User: The target is a phosphoesterase from Clostridia: MKLCILSDSHGNEHLVETILMHEQPDMALFLGDGIRDILYTAERLGIPYFALAGNCDIMASAPHERLLILDQKRILMTHGHAYRVKDGLSRLKEYAVQQRADIVLYGHTHLAYAEWYDGCLYLCPGSADRRGSSYALLTLQDGAVRYDFHTME

The starting nanobody, numbered sequentially along its chain, is: QVKLEESGGGLVQAGGSLRLSCAASERKVIRYAMAWFRQAPGAEREFVAVIDWSGKETYYADSVKGRFTISRDNAKVTVYLQMNNLKREDTAVYFCAVSLHPYVVVFESDYAYWGQGTQVTVSS

This is the structural model for those sequences.
Amino acid sequence: MKLCILSDSHGNEHLVETILMHEQPDMALFLGDGIRDILYTAERLGIPYFALAGNCDIMASAPHERLLILDQKRILMTHGHAYRVKDGLSRLKEYAVQQRADIVLYGHTHLAYAEWYDGCLYLCPGSADRRGSSYALLTLQDGAVRYDFHTME
Amino acid sequence: QVKLEESGGGLVQAGGSLRLSCAASERKVIRYAMAWFRQAPGAEREFVAVIDWSGKETYYADSVKGRFTISRDNAKVTVYLQMNNLKREDTAVYFCAVSLHPYVVVFESDYAYWGQGTQVTVSS
């Protein structure tokens, strides 16, 4: 299963569309701050998706975090601002342990980053806006988890 | 307009079993994940179990894993919760819920339709 991980597009719907058309993922996961950039686009392309509202998504009805199960993996999605991820991951890690997450996807920092901590993957795709055009691919297969970072010009 | 009706609750002795059922009024719900939540007196509502649209993927709260089994019958538009080896801490109102997603989701905020609940009371 190939997942496209996007965040912080801040109104760049065209870039989100370009990424999804190029990658043709099995599913898209959007981590907030530009939720409107994926809602219509993913539905038009026929790509299943989950989206969060970020701190900049005023009046959005979507939740600020989700816990979903794909390939028997507990995937915690959060925008990250509630855990002050710009100041480090210690608060997010404490919450993720409580949730017994296998994978934690977060946004907000605009910095593509991944680490393994105590058997859990923590991944931020960066921002899918004009300043970095960053996104991640996450591959789930037979209990294996792999990730890769990409940019789009 | 989607109505969910739970049944099968009641009083049971510790170590006993109950089977909960939840029937939906509209067939469109067979496309979505179905779940059970519960709420003990004075507590927040908590997740119990979920089954995906196809019936192939299930997920359980740690407190019920190995004792409870969720299943679905899409022909009857019904989700079930088989509860075995019941404990006093399982005493709660049990709610049926239906998501707008076909996949397993755990948080209460992902569920659009809710039943009125059925009481399960486990005595010593």
């Amino acid at each position: 299963m190939k997942l496209c991980i996007l965040s912080d597009s801040h109104g760049n719907e065209h870039l989100v569309e370009t990424i999804l058309m190029h990658e043709q993922p099995d599913m898209a996961l959007f981590l907030g701050d530009g939720i409107r950039d994926i809602l219509y686009t993913a539905e038009r392309l026929g790509i299943p998706y989950f989206a969060l509202a970020g701190n900049c998504d005023i009046m959005a009805s979507a939740p600020h975090e989700r816990l979903l199960i794909l390939d028997q993996k507990r995937i915690l999605m959060t925008h990250g601002h509630a855990y002050r991820v710009k100041d480090g991951l210690s608060r997010l890690k404490e919450y993720a342990v409580q949730q017994r997450a296998d994978i934690v996807l977060y946004g907000h920092t605009h910095l593509a980053y991944a680490e393994w901590y105590d058997g859990c993957l923590y991944l931020c795709p960066g921002s899918a806006d004009r300043r970095g055009s960053s996104y991640a691919l996450l591959t789930l297969q037979d209990g294996a988890v792999r990730y890769d970072f990409h940019t789009m010009e | 307009q989607v109505k969910l009706e739970e049944s099968g609750g009641g009083l049971v002795q510790a170590g006993g079993s109950l089977r909960l059922s939840c029937a939906a009024s509209e067939r469109k719900v067979i496309r979505y994940a179905m779940a059970w939540f519960r709420q003990a007196p004075g507590a927040e509502r908590e997740f119990v179990a979920v089954i995906d649209w196809s019936g192939k993927e299930t997920y359980y709260a740690d407190s019920v894993k190995g004792r409870f089994t969720i299943s679905r019958d899409n022909a009857k538009v019904t989700v079930y919760l088989q509860m075995n080896n019941l404990k006093r801490e399982d005493t709660a109102v049990y709610f049926c819920a239906v998501s707008l997603h076909p996949y397993v989701v755990v948080f209460e905020s992902d569920y659009a339709y809710w039943g009125q609940g059925t009481q399960v009371t486990v005595s010593s």

Expert: All structures and effects discussed here are computed predictions for the interface, not measurements.

User: What does p.Tyr59Phe + p.Ser109Gly do to the nanobody?

Expert: Predicted affinity is essentially unchanged, so the starting design remains the reference. In CDR2, Phe59 rests against target Ile69 and Arg74 as tyrosine does, but loses the hydrogen bond to Arg74. In CDR3, Ser109 only grazes target Pro63, and glycine makes no lasting contact. Both hydroxyls seem dispensable here.

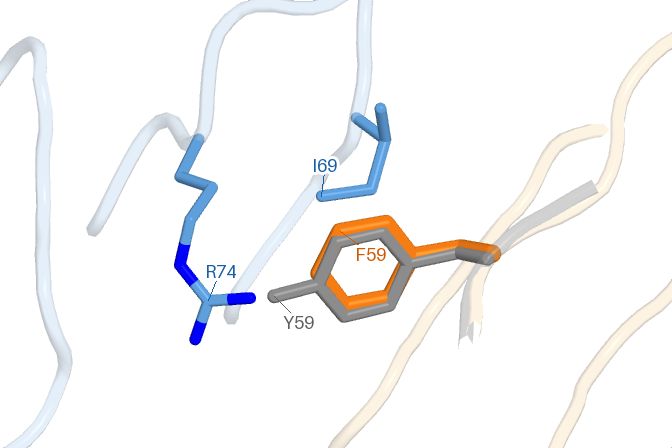
p.Tyr59Phe beside target Ile69 and Arg74, with the old side chain gray, the new one orange and target residues blue. These views use one predicted model apiece and draw its polar contacts as dashes; only those that persist from model to model count as bonds in the text.

User: What about p.Tyr103Ser?

Expert: Predicted affinity decreases. Tyr103, in CDR3, lies against target Met27 and Phe50, whereas the serine mutant has no reliable binding pose. Serine is probably too small and polar to cover that hydrophobic patch.

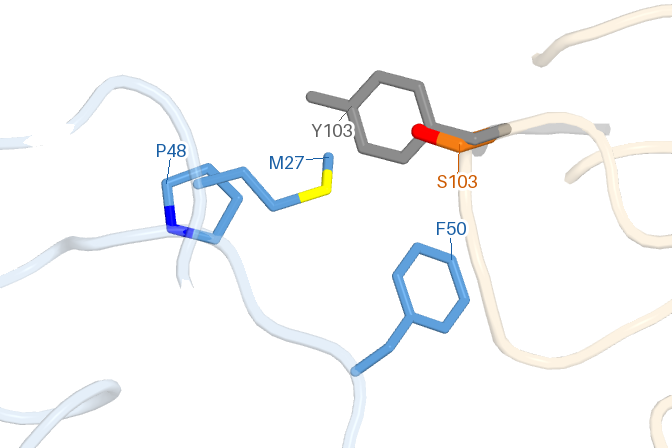
p.Tyr103Ser with target Met27, Pro48 and Phe50.

User: And p.His101Glu + p.Ser109Leu?

Expert: The pair decreases predicted affinity and leaves the pose uncertain. His101, in CDR3, contacts target Phe50 and hydrogen-bonds to Arg66. Glutamate might complement the arginine but offers no ring for Phe50, though Leu109 could also be responsible.

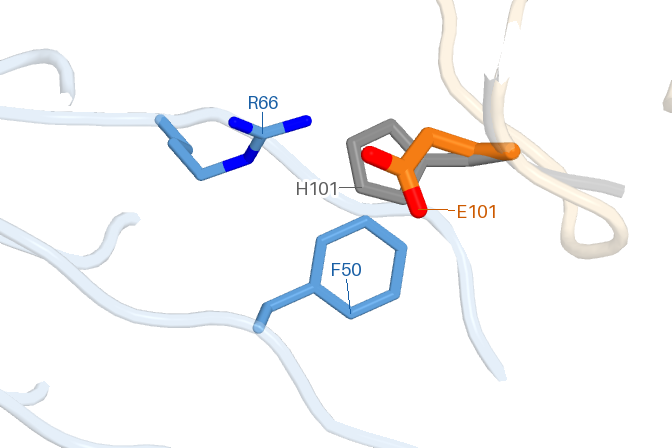
p.His101Glu with target Phe50 and Arg66.

User: How does p.Val105Ala + p.Ser109Gln fare?

Expert: Predicted affinity decreases, and the mutant cannot be placed with confidence. The reference's Val105, also in CDR3, sits against target Phe50. Alanine would offer less hydrophobic surface, but its effect is inseparable from that of Gln109.

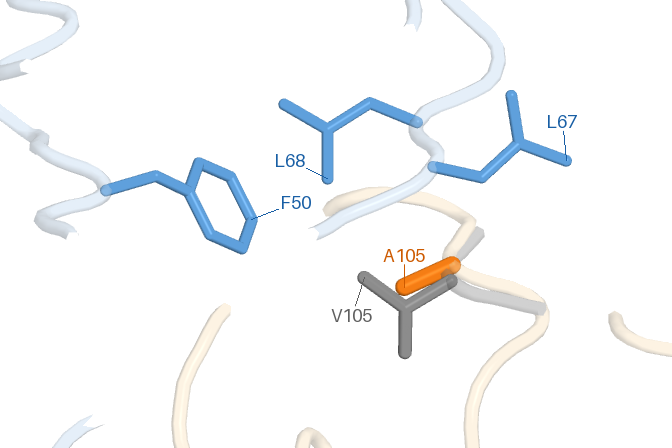
p.Val105Ala with target Phe50, Leu67 and Leu68.

User: What happens with p.Tyr103Leu + p.Val104Pro?

Expert: Predicted affinity increases, and this mutant becomes the reference. Leu103 only brushes target Met27 and Leu70, giving up tyrosine's closer packing. Pro104 keeps valine's side-chain contact and backbone hydrogen bond with target Ile69. The contacts don't explain the gain; proline may stiffen CDR3, but neither mutation is isolated.

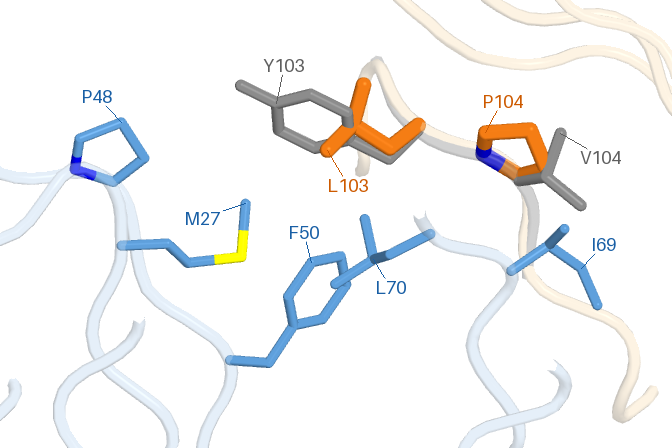
p.Tyr103Leu + p.Val104Pro with target Met27, Phe50, Ile69 and Leu70.

User: What about p.His101Phe + p.Phe107Leu?

Expert: There is a large decrease in predicted affinity, with no dependable pose. His101 would lose its hydrogen bond to target Arg66. Phe107, in CDR3, nestles among target Glu65, Arg66, Leu67, Leu76 and Gln99, a site leucine may fill poorly. Either mutation could be the cause.

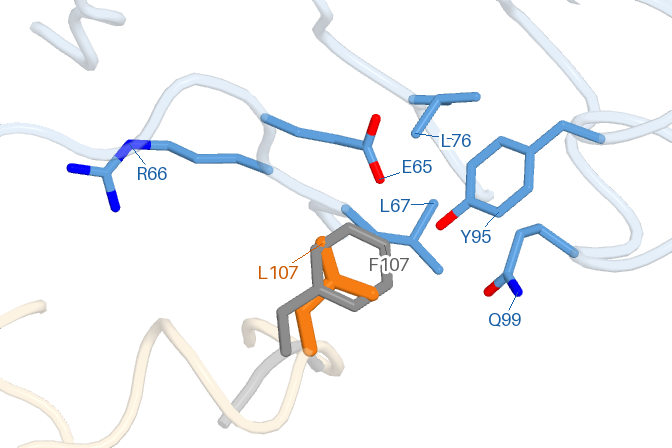
p.Phe107Leu with target Arg66, Leu67, Leu76 and Gln99.

User: And p.Pro104Ile + p.Phe107Tyr?

Expert: Predicted affinity decreases sharply, and the model settles on no clear arrangement. Isoleucine replaces proline against target Ile69, while tyrosine adds a hydroxyl that the site around target Leu67 and Leu76 may not accommodate. Their effects cannot be separated.

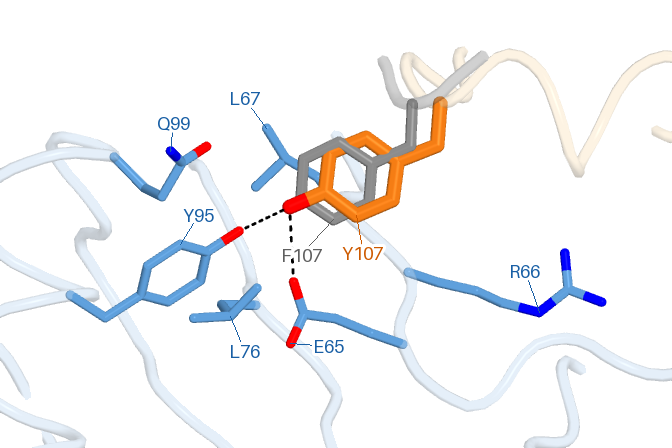
p.Phe107Tyr with target Arg66, Leu67, Leu76 and Gln99.

User: What does p.Tyr59Trp + p.Pro104Trp do?

Expert: It greatly decreases predicted affinity. Both original residues lean on target Ile69, and Tyr59 also bonds to Arg74. Tryptophans may crowd this area, although the mutant's pose is too doubtful to show it.

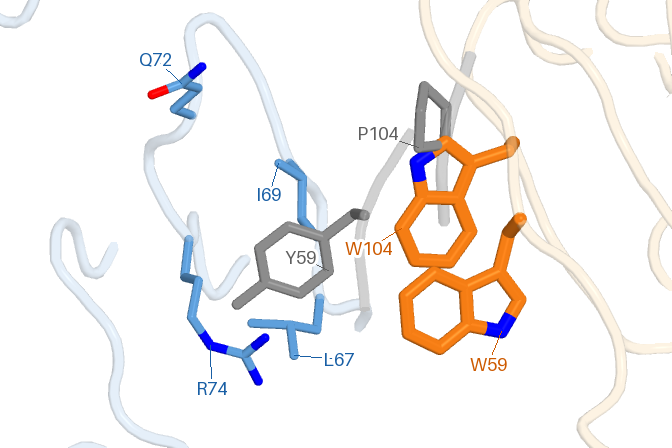
p.Tyr59Trp + p.Pro104Trp with target Leu67, Ile69, Gln72 and Arg74.

User: How about p.Ser99Gly + p.Phe107Leu?

Expert: Predicted affinity decreases steeply, without a trustworthy pose. The nanobody's Ser99 has no persistent target contact, so suspicion falls on losing the Phe107 ring, though glycine could also loosen CDR3.

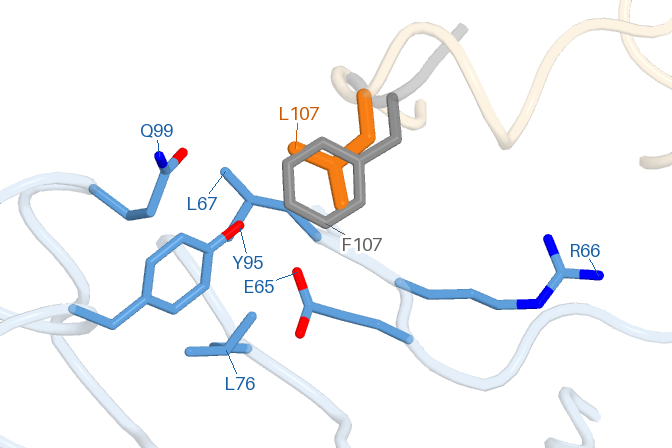
p.Phe107Leu with target Glu65, Arg66, Leu67 and Leu76.

User: What does p.Pro104Trp do alone?

Expert: By itself it brings a large decrease in predicted affinity, and no convincing complex forms in the model. Tryptophan is probably too bulky where the nanobody's backbone pairs with target Ile69. That could suffice to explain the double-tryptophan result.

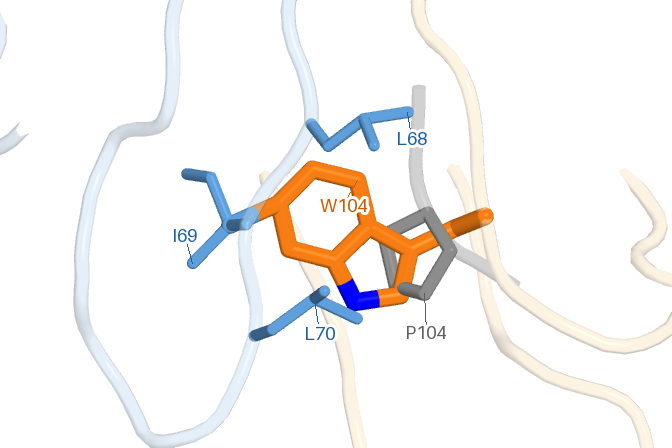
p.Pro104Trp with target Leu68, Ile69 and Leu70.

User: And p.Pro104Leu?

Expert: Predicted affinity increases, making this the reference, with Leu103 and Leu104. Like proline, leucine touches target Ile69 and maintains the backbone hydrogen bond. The partner is unchanged, so a better hydrophobic fit is only an inference, but proline's rigidity appears unnecessary.

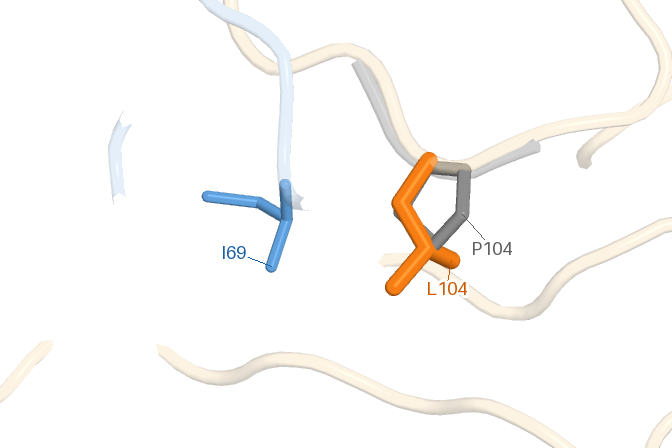
p.Pro104Leu with target Ile69.

User: What about p.Leu104Gln + p.Phe107Lys?

Expert: Predicted affinity decreases drastically, and the placement is unreliable. Glutamine would set a polar group against target Ile69, and lysine a positive charge near target Leu67, Leu76 and Arg66. Either could disrupt hydrophobic packing.

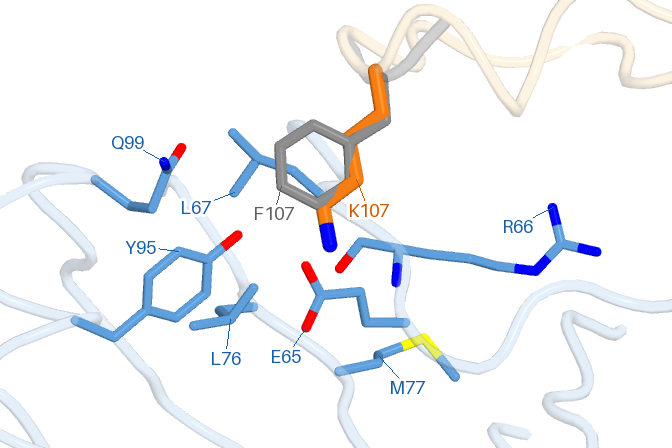
p.Phe107Lys laid onto the earlier design's pose, with target Arg66, Leu67 and Leu76.

User: How does p.Tyr59Met + p.Val105Trp compare?

Expert: It shows a large decrease in predicted affinity and no well-defined pose. Methionine removes the ring and hydroxyl that meet target Ile69 and Arg74, while tryptophan may overfill valine's space beside target Phe50. Their shares are unknown.

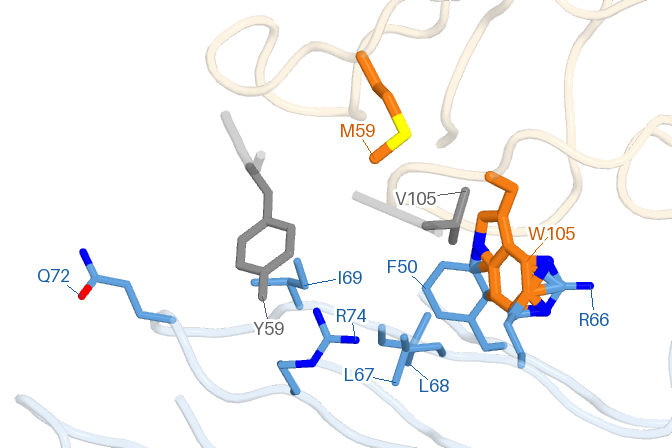
p.Tyr59Met + p.Val105Trp with target Phe50, Ile69 and Arg74.

User: What happens with p.Phe107Ile?

Expert: Predicted affinity decreases sharply, leaving the binding mode unresolved. This mutation stands alone, so hydrophobicity seems insufficient at 107. The site between target Arg66, Leu67 and Leu76 probably suits a flat ring better than a branched chain.

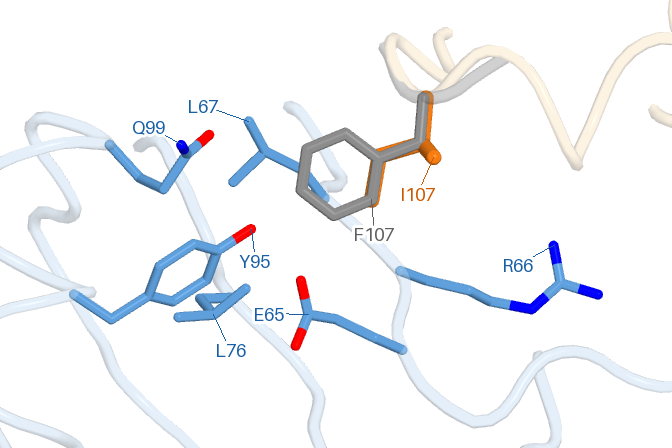
p.Phe107Ile with target Arg66, Leu67, Leu76 and Gln99.

User: And p.Tyr59Phe + p.Leu104Val?

Expert: The decrease in predicted affinity is large, with no credible pose. Phenylalanine cannot hydrogen-bond to target Arg74, and valine is shorter than leucine against target Ile69. Yet both occur in the first mutant, which has Tyr103 and matches the start. The contacts don't explain the difference; the surrounding sequence seems to matter.

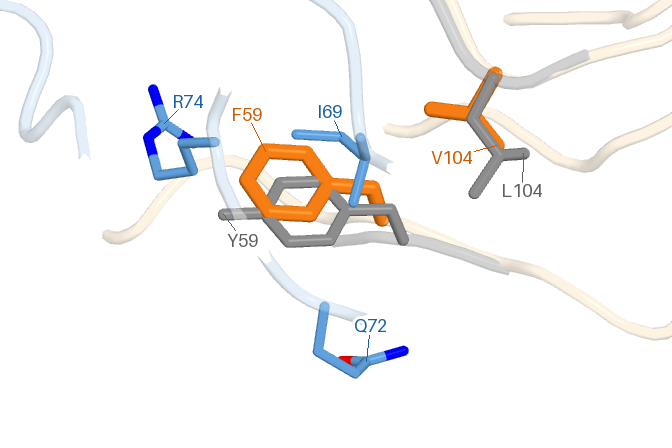
p.Tyr59Phe + p.Leu104Val with target Ile69, Gln72 and Arg74.

User: What does p.His101Phe + p.Leu103Tyr do?

Expert: Predicted affinity increases greatly, and this mutant is the new reference. Phe101 retains histidine's packing against target Phe50 and Arg66, without the hydrogen bond. Leu103 contacts target Phe50 in the previous reference, while the restored tyrosine spans Met27, Pro48 and Phe50. Broader aromatic coverage plausibly helps, though neither mutation earns sole credit. The result also points to Leu107 as the likelier problem in the earlier Phe101 mutant.

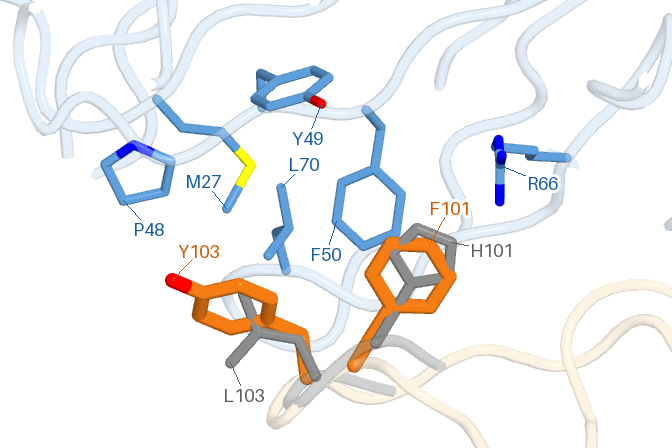
p.His101Phe + p.Leu103Tyr with target Met27, Pro48, Phe50 and Arg66.

User: How about p.Tyr103Phe + p.Leu104Trp?

Expert: Predicted affinity decreases steeply, and the pose becomes uncertain. Phenylalanine keeps a ring for target Met27, Pro48 and Phe50. Tryptophan beside target Ile69 is the stronger suspect, given its earlier effect alone.

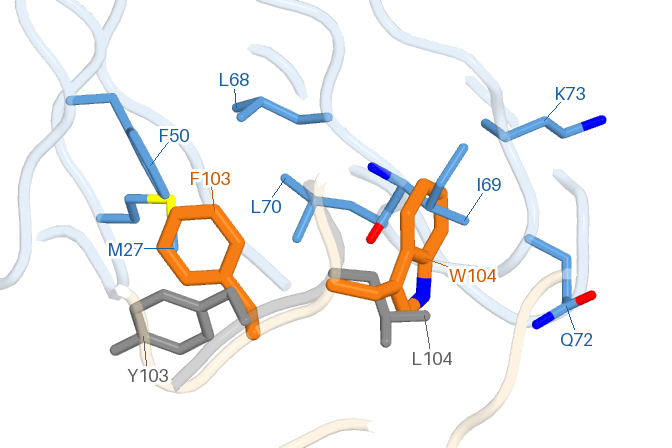
p.Tyr103Phe + p.Leu104Trp laid onto the earlier design's pose, with target Met27, Phe50 and Ile69.

User: And p.Ser109Thr?

Expert: Predicted affinity holds about steady, and the reference stays. Both residues merely skim target Pro63 and Glu65, so the added methyl group apparently contributes little.

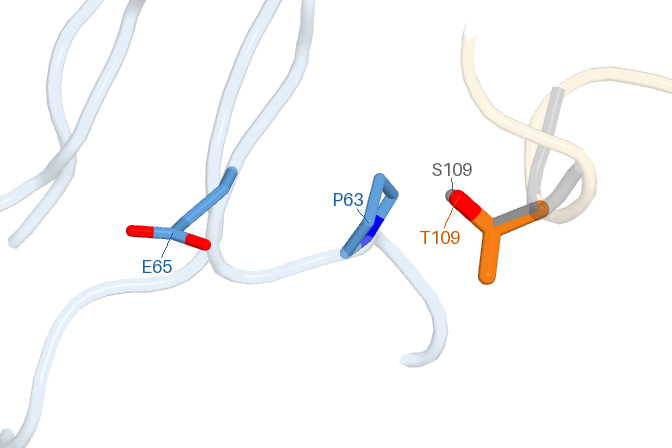
p.Ser109Thr with target Pro63 and Glu65.

User: Which design is best overall, and what does this target want?

Expert: The best carries p.His101Phe + p.Val104Leu relative to the start, with a large increase in predicted affinity and a confidently modelled interface: QVKLEESGGGLVQAGGSLRLSCAASERKVIRYAMAWFRQAPGAEREFVAVIDWSGKETYYADSVKGRFTISRDNAKVTVYLQMNNLKREDTAVYFCAVSLFPYLVVFESDYAYWGQGTQVTVSS

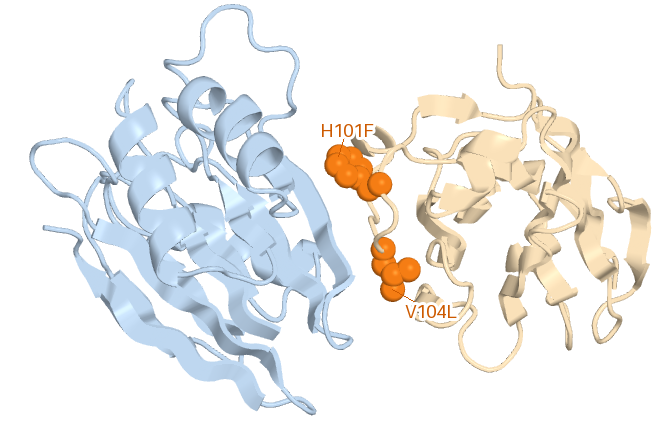
The final complex, with the target pale blue, the nanobody pale orange and side chains differing from the start as orange spheres.

The predictions favor a hydrophobic CDR3 lying along a target strand, with the backbones of nanobody Leu104 and Val106 hydrogen-bonded to target Ile69 and Leu67. They favor leucine at 104, and phenylalanine at 107 for the site around target Arg66, Leu67 and Leu76. Target Phe50 is best covered by the nanobody's Phe101 and Tyr103 together, alongside Val105.

Around this core, nanobody Tyr59 meets target Ile69 and Arg74, and the Thr58 backbone bonds to target Gln72. Nanobody Asp62 and Asp110 form salt bridges with target Arg100 and Arg66, respectively, though their importance is untested. Position 109 is peripheral and appears to tolerate small residues.

The predictions argue against tryptophan at 104, serine at 103 and replacing Phe107, since every mutant lacking that phenylalanine has far lower predicted affinity. Glutamate at 101, glutamine at 104, alanine or tryptophan at 105, and methionine or tryptophan at 59 also warrant caution, although each appears only alongside another mutation.